The target is an HTH hxlR-type domain-containing protein from Virgisporangium.

Target sequence: MRTDSLAQAPPPIVDARLFHDAARRYGHRWAFDIIEELRNRPMRFTDLMRAINPTPHPKSLRDSLRRLQDQGLIAHPEIGEGTKYEITAAGRDLASVVTEFAANLQRWSSVHQPAGTVGATNG

Starting minibinder: SELEELRAVRRKYFGQPAEDGEKQLEDFIEELKRLAARVGPYAWVFYVVIDVLEFFLEAPRRSS

All structures and binding effects here were computed rather than measured.

The first mutant was W44L, in the binder's third helix. Binding-wise, it was predicted to be severely impaired relative to the starting design, which served as the reference. The tryptophan had packed against the target's H28, A31, F32 and L94 and made a hydrogen bond to Q71. Leucine is much smaller and has no side-chain donor, so it probably could do neither job. Its position could not be modelled with confidence, leaving the new contacts unknown.

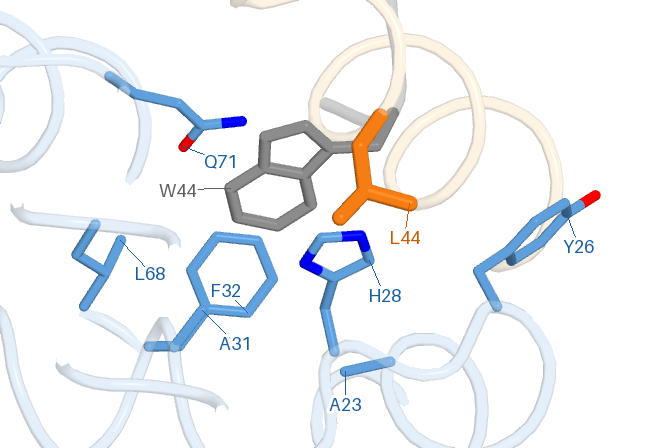
W44L near the target's H28, A31, F32 and Q71, with the old side chain in gray, the new one in orange and target residues in blue. Only one of the repeated predictions is pictured each time, with dashes for its possible hydrogen bonds; the discussion ignores those that don't recur across predictions.

Given G21T, in the binder's second helix, the next mutant was expected to fall far short of the reference in binding. Glycine had made a backbone hydrogen bond to the target's W108. Threonine packed on W108 and H112 and hydrogen-bonded to H112, but the backbone bond disappeared, as did the bond from the binder's Q24 to W108. Having no side chain may have let glycine approach the target's tryptophan in a way threonine could not.

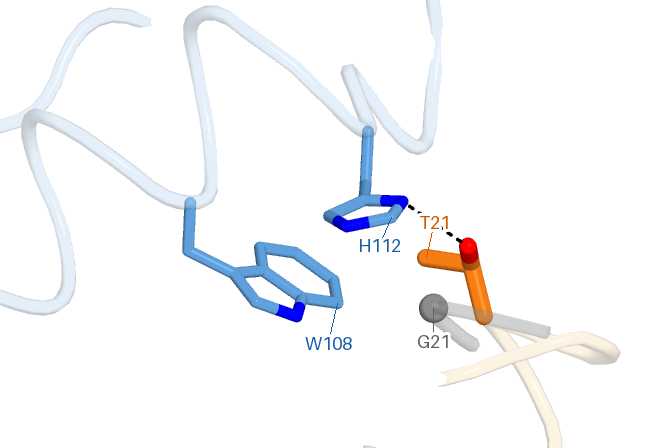
G21T beside the target's W108 and H112.

V49I, in the third helix, likely made the design a tighter binder than the reference. Both valine and isoleucine packed on the target's F101, and the extra carbon may have filled the space beside that ring more snugly. Elsewhere, the binder's F14 gained a backbone hydrogen bond to the target's N104, and its P17 settled against W108 and V111, while its L6 lost contact with F101. This mutant became the reference.

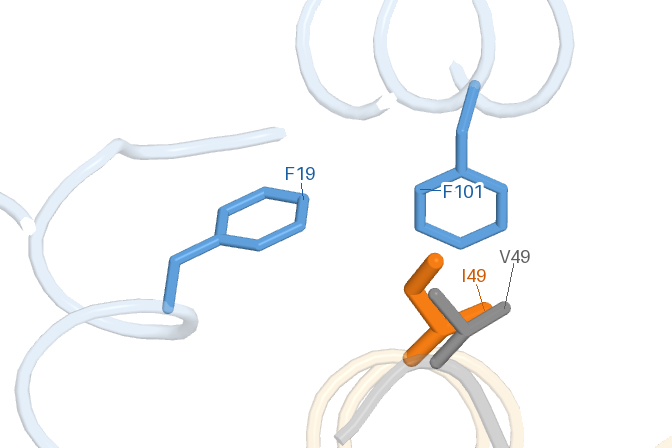
V49I with the target's F19 and F101.

G21T was then tried on the new reference, and predicted binding was again badly impaired. As before, threonine traded the backbone bond to the target's W108 for packing on that residue and a hydrogen bond to H112. The contacts that the binder's F14 and P17 had just gained also vanished, suggesting that a side chain here disturbed the neighbouring stretch of the binder.

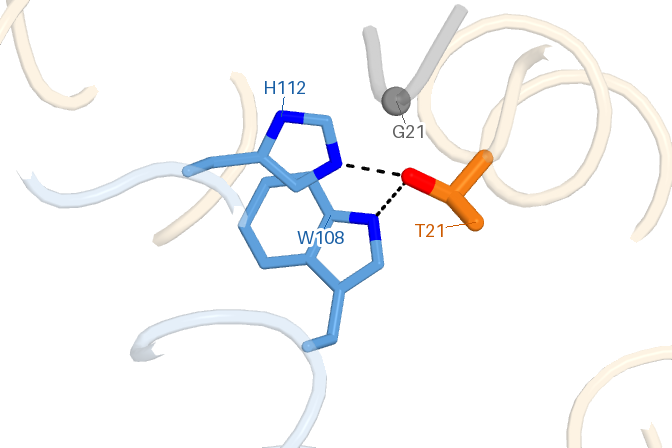
G21T in the V49I background, next to the target's W108 and H112.

With R7M, in the first helix, the binder was expected to hold the target less well than the reference did. Arginine had formed salt bridges with the target's D93 and E100 while packing on V97. Methionine lay against V97, E100 and F101, but as a neutral residue it could not pair with the acids. The added packing apparently did not make up for the missing charge.

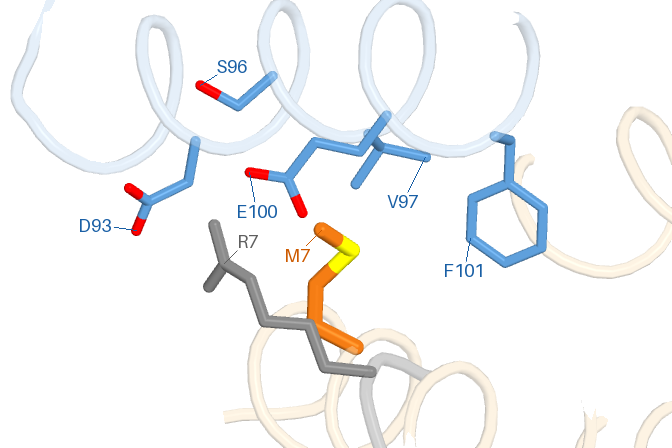
R7M among the target's D93, S96, V97, E100 and F101.

F14L, at the end of the first helix, likely tightened binding. Phenylalanine had packed on the target's N104, L105 and W108, with a backbone hydrogen bond to N104. Leucine lost that bond but kept the packing and also reached F101, so its compact, branched shape may have fitted this mostly hydrophobic patch better than a flat ring. Next door, the binder's G15 gained a backbone hydrogen bond to the target's R107, although its P17 left W108. The reference now carried V49I/F14L.

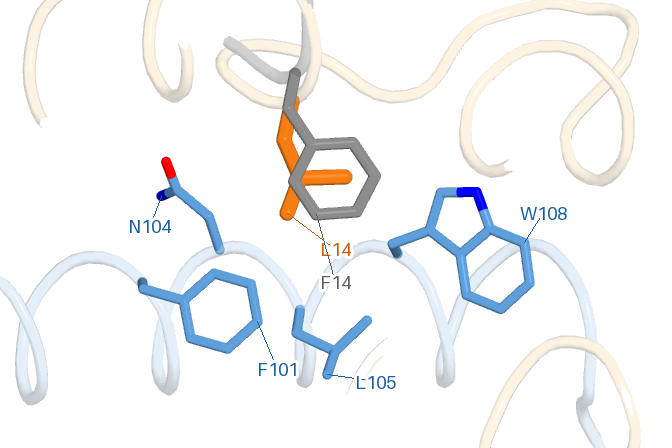
F14L against the target's F101, N104, L105 and W108.

In terms of binding, the Y47A mutant was predicted to be much poorer than the reference. This third-helix tyrosine had packed on the target's Y26. Alanine still touched Y26, but a methyl group offers far less surface than an aromatic ring, which probably accounted for some of the drop. The binder's G15 and P17 also lost their contacts with the target's R107, and its L14 came away from L105.

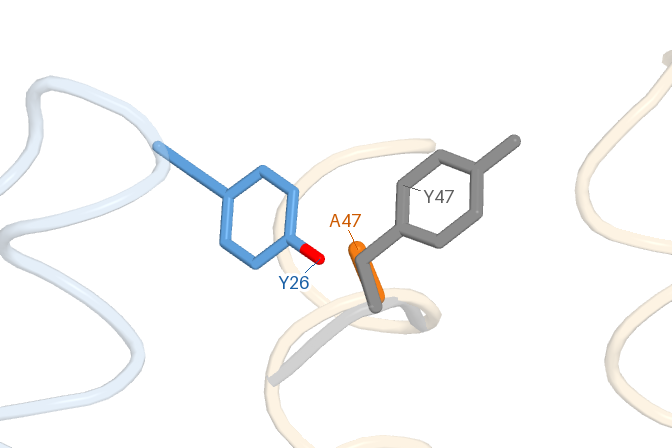
Y47A beside the target's Y26.

Given Y42V, in the loop before the third helix, the design was expected to roughly equal the reference. Tyrosine had hydrogen-bonded to the backbone of the target's Q71 and packed on L73, whereas valine only grazed L73. Those contacts evidently contributed little, a reminder that not every interface hydrogen bond carries weight. The swap was not kept.

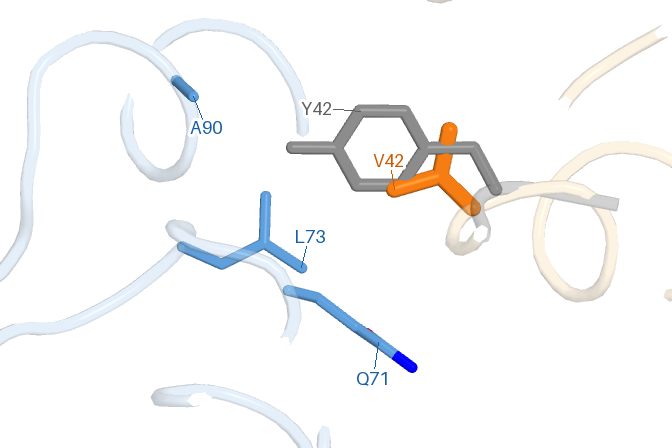
Y42V near the target's Q71, L73 and A90.

W44L, repeated in the V49I/F14L background, likely made a far looser binder. Once again there was no reliable placement for leucine, where tryptophan had contacted the target's H28, A31, F32, L94 and Q71. The swaps adopted at binder positions 14 and 49 did not appear to reduce the need for the large ring.

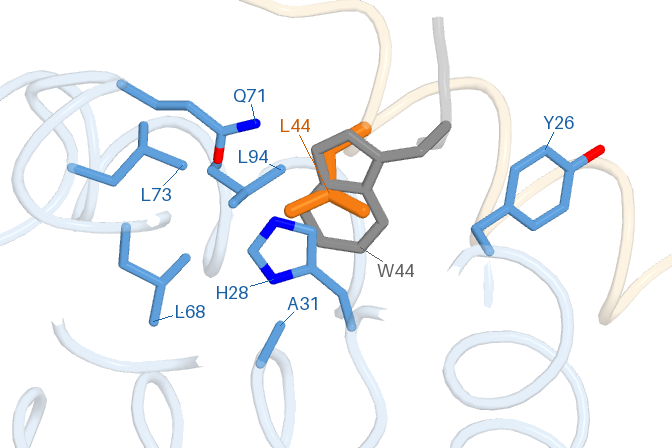
W44L in the V49I/F14L background, with the target's H28, A31, Q71 and L94.

For F56N, late in the third helix, modelled binding was heavily impaired. Phenylalanine had packed broadly against the target's P12, I13, V14, L18, L105 and S109. Asparagine kept only L105 of that group, along with the backbone hydrogen bond to Q113. A small polar amide is a poor match for so greasy a surface, and the lost burial was the probable cause.

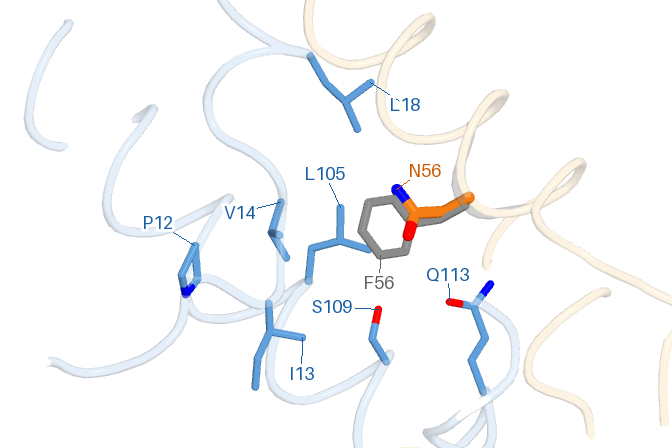
F56N among the target's P12, I13, V14, L18, L105 and S109.

Carrying G21Y, the binder was expected to fall short of the reference. Tyrosine spread across the target's W108, S109, H112, Q113 and P114 and hydrogen-bonded to S109, and other binder residues picked up contacts with W108. However, glycine's backbone bond to W108 was gone, and the binder's G15 and P17 let go of the target's R107. The new contacts may explain why the penalty was milder than threonine's, but they did not cancel it.

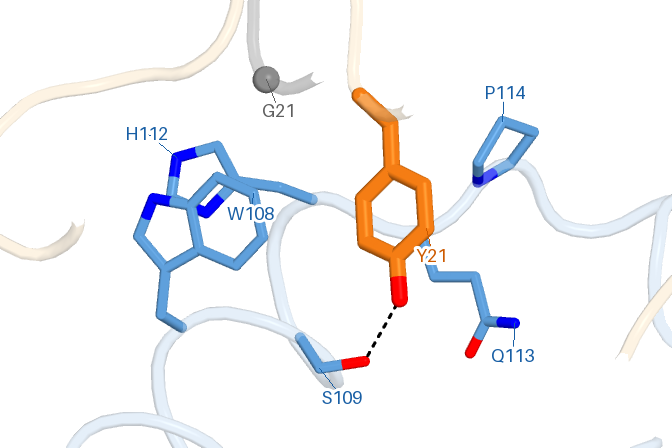
G21Y with the target's W108, S109, H112, Q113 and P114.

E19K, in the loop between the binder's first two helices, likely left binding about where it was. Glutamate and lysine each merely brushed the target's H112. Reversing a charge tends to matter little when the side chain has no close partner, which seemed to be the case here. The reference kept its glutamate.

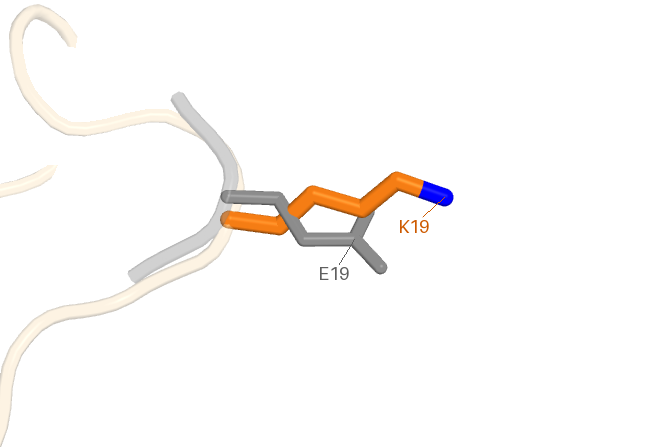
E19K, with no target residue close enough to be drawn.

Binding-wise, G21D was predicted to be a large step down. Aspartate packed on the target's W108 and H112, but both the backbone hydrogen bond to W108 and the one from the binder's Q24 were lost. Threonine, tyrosine and aspartate differ widely in chemistry, yet each gave up that backbone bond. The simplest inference is that this spot suited having no side chain at all.

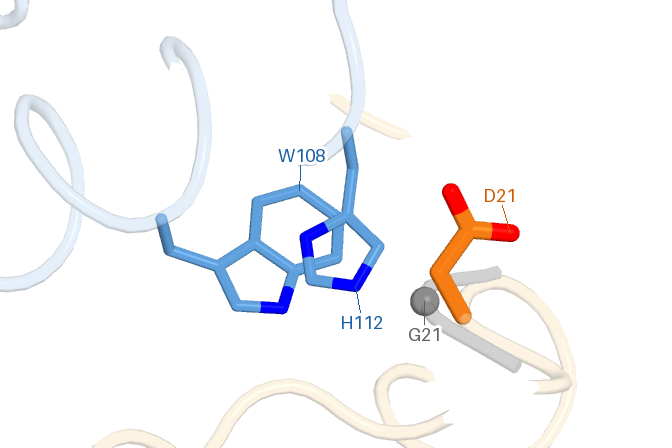
G21D next to the target's W108 and H112.

Given R7L, the mutant was expected to trail the reference by a wide margin. Leucine packed on the target's S96, V97 and E100, but gave up arginine's salt bridges to D93 and E100 and its hydrogen bond to S96. Farther along, the binder's L14 lost the target's L105 and W108. As with methionine, a hydrophobic side chain seemed unable to stand in for a positive charge between acidic residues.

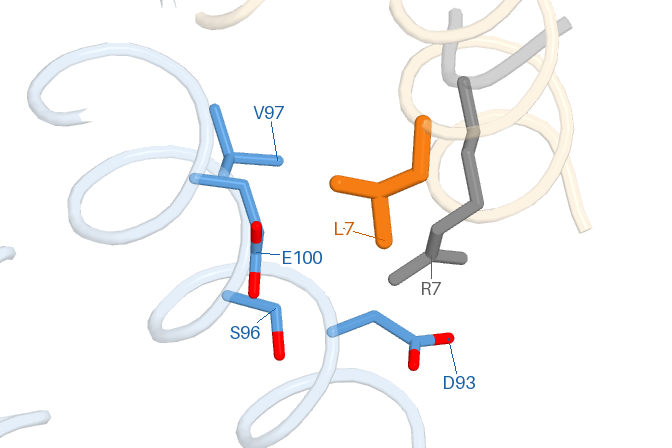
R7L among the target's D93, S96, V97 and E100.

W44F likely produced a much looser binder than the reference. Phenylalanine still packed on the target's H28 and F32 and now touched L73, but it lost A31, L94 and the hydrogen bond to Q71. The binder's D51 also lost its hydrogen bond to the target's Y26. Together with the leucine results, this suggested that neither greasiness nor aromaticity was enough, and that tryptophan's size, its ring NH or both were needed.

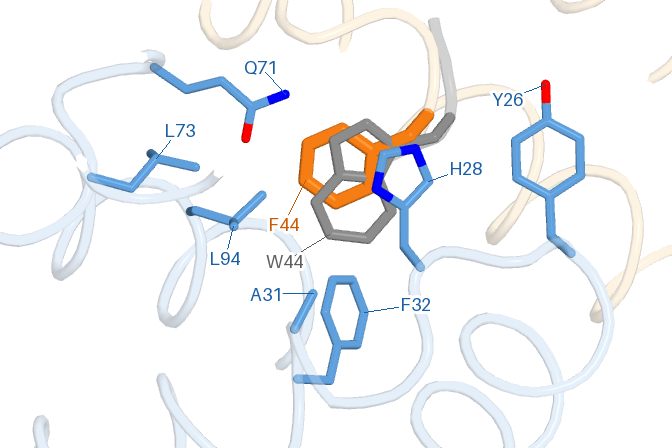
W44F with the target's H28, A31, F32, Q71, L73 and L94.

With I49E, computed binding was greatly impaired. Glutamate still lay against the target's F101, but it put a carboxylate where valine and isoleucine had offered hydrocarbon, and burying an unpaired charge is usually costly. The first helix was affected too: the binder's L14 lost the target's F101 and N104, and its R10 no longer hydrogen-bonded to N104.

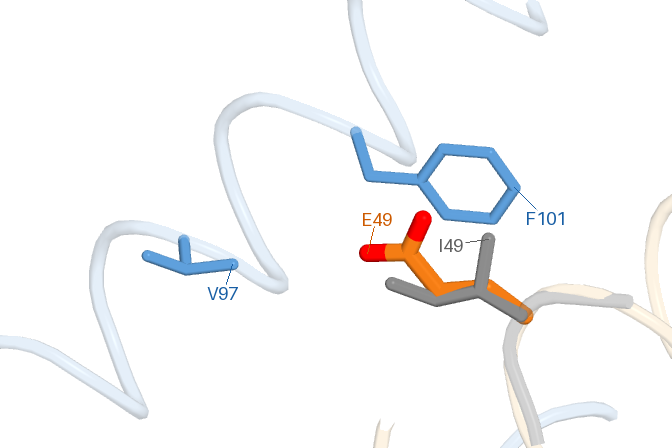
I49E near the target's V97 and F101.

Given L25M, in the second helix, the design was expected to bind far less well than the reference. Leucine and methionine both packed on the target's W108, so the local contact did not explain the drop. The binder's L14, however, lost its packing on the target's F101, L105 and W108. Perhaps the branched leucine had helped hold the binder's helices in position, a job the more flexible methionine did less well.

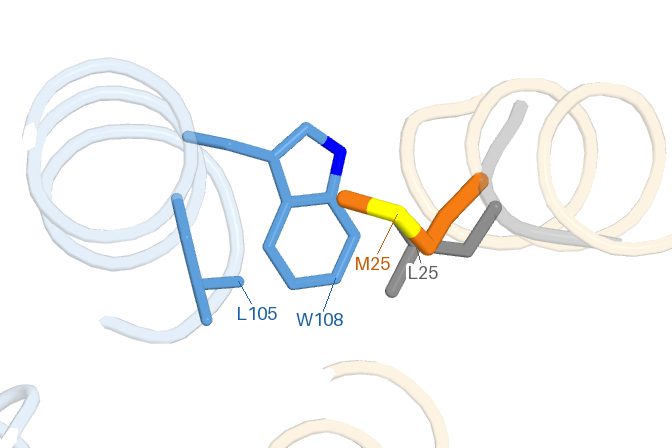
L25M beside the target's L105 and W108.

The best design overall was V49I/F14L. It was predicted to bind far better than the starting design, and its interface was modelled with confidence.

Final sequence: SELEELRAVRRKYLGQPAEDGEKQLEDFIEELKRLAARVGPYAWVFYVIIDVLEFFLEAPRRSS

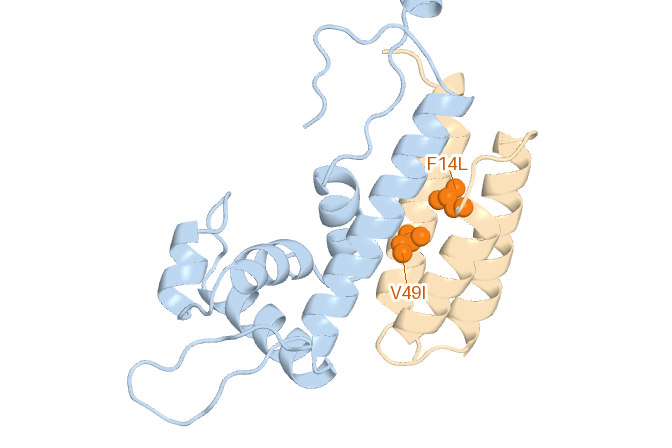
The whole final complex, with the target in pale blue, the binder in pale orange and the swapped side chains L14 and I49 as orange spheres.

For this target, the predictions favor large aromatic side chains on the binder's third helix: W44 against the target's H28, A31, F32, L94 and Q71, Y47 against Y26, and F56 on the hydrophobic patch around V14 and L18. Around the target's F101, L105 and W108, they favor branched aliphatic residues, with isoleucine at binder position 49 and leucine at 14 and 25. Binder position 7 did best with arginine facing the target's D93 and E100, and position 21 with glycine beside W108. Positions 19 and 42 tolerated the swaps tried there.

The predictions argue against shrinking the third-helix aromatics, replacing R7 with a hydrophobic residue, putting an acid at position 49, exchanging L25 for methionine or adding a side chain at 21. They also counsel against judging a swap by the contacts it adds, since the modelled interface responded best to small hydrophobic changes in shape that kept its main anchors in place.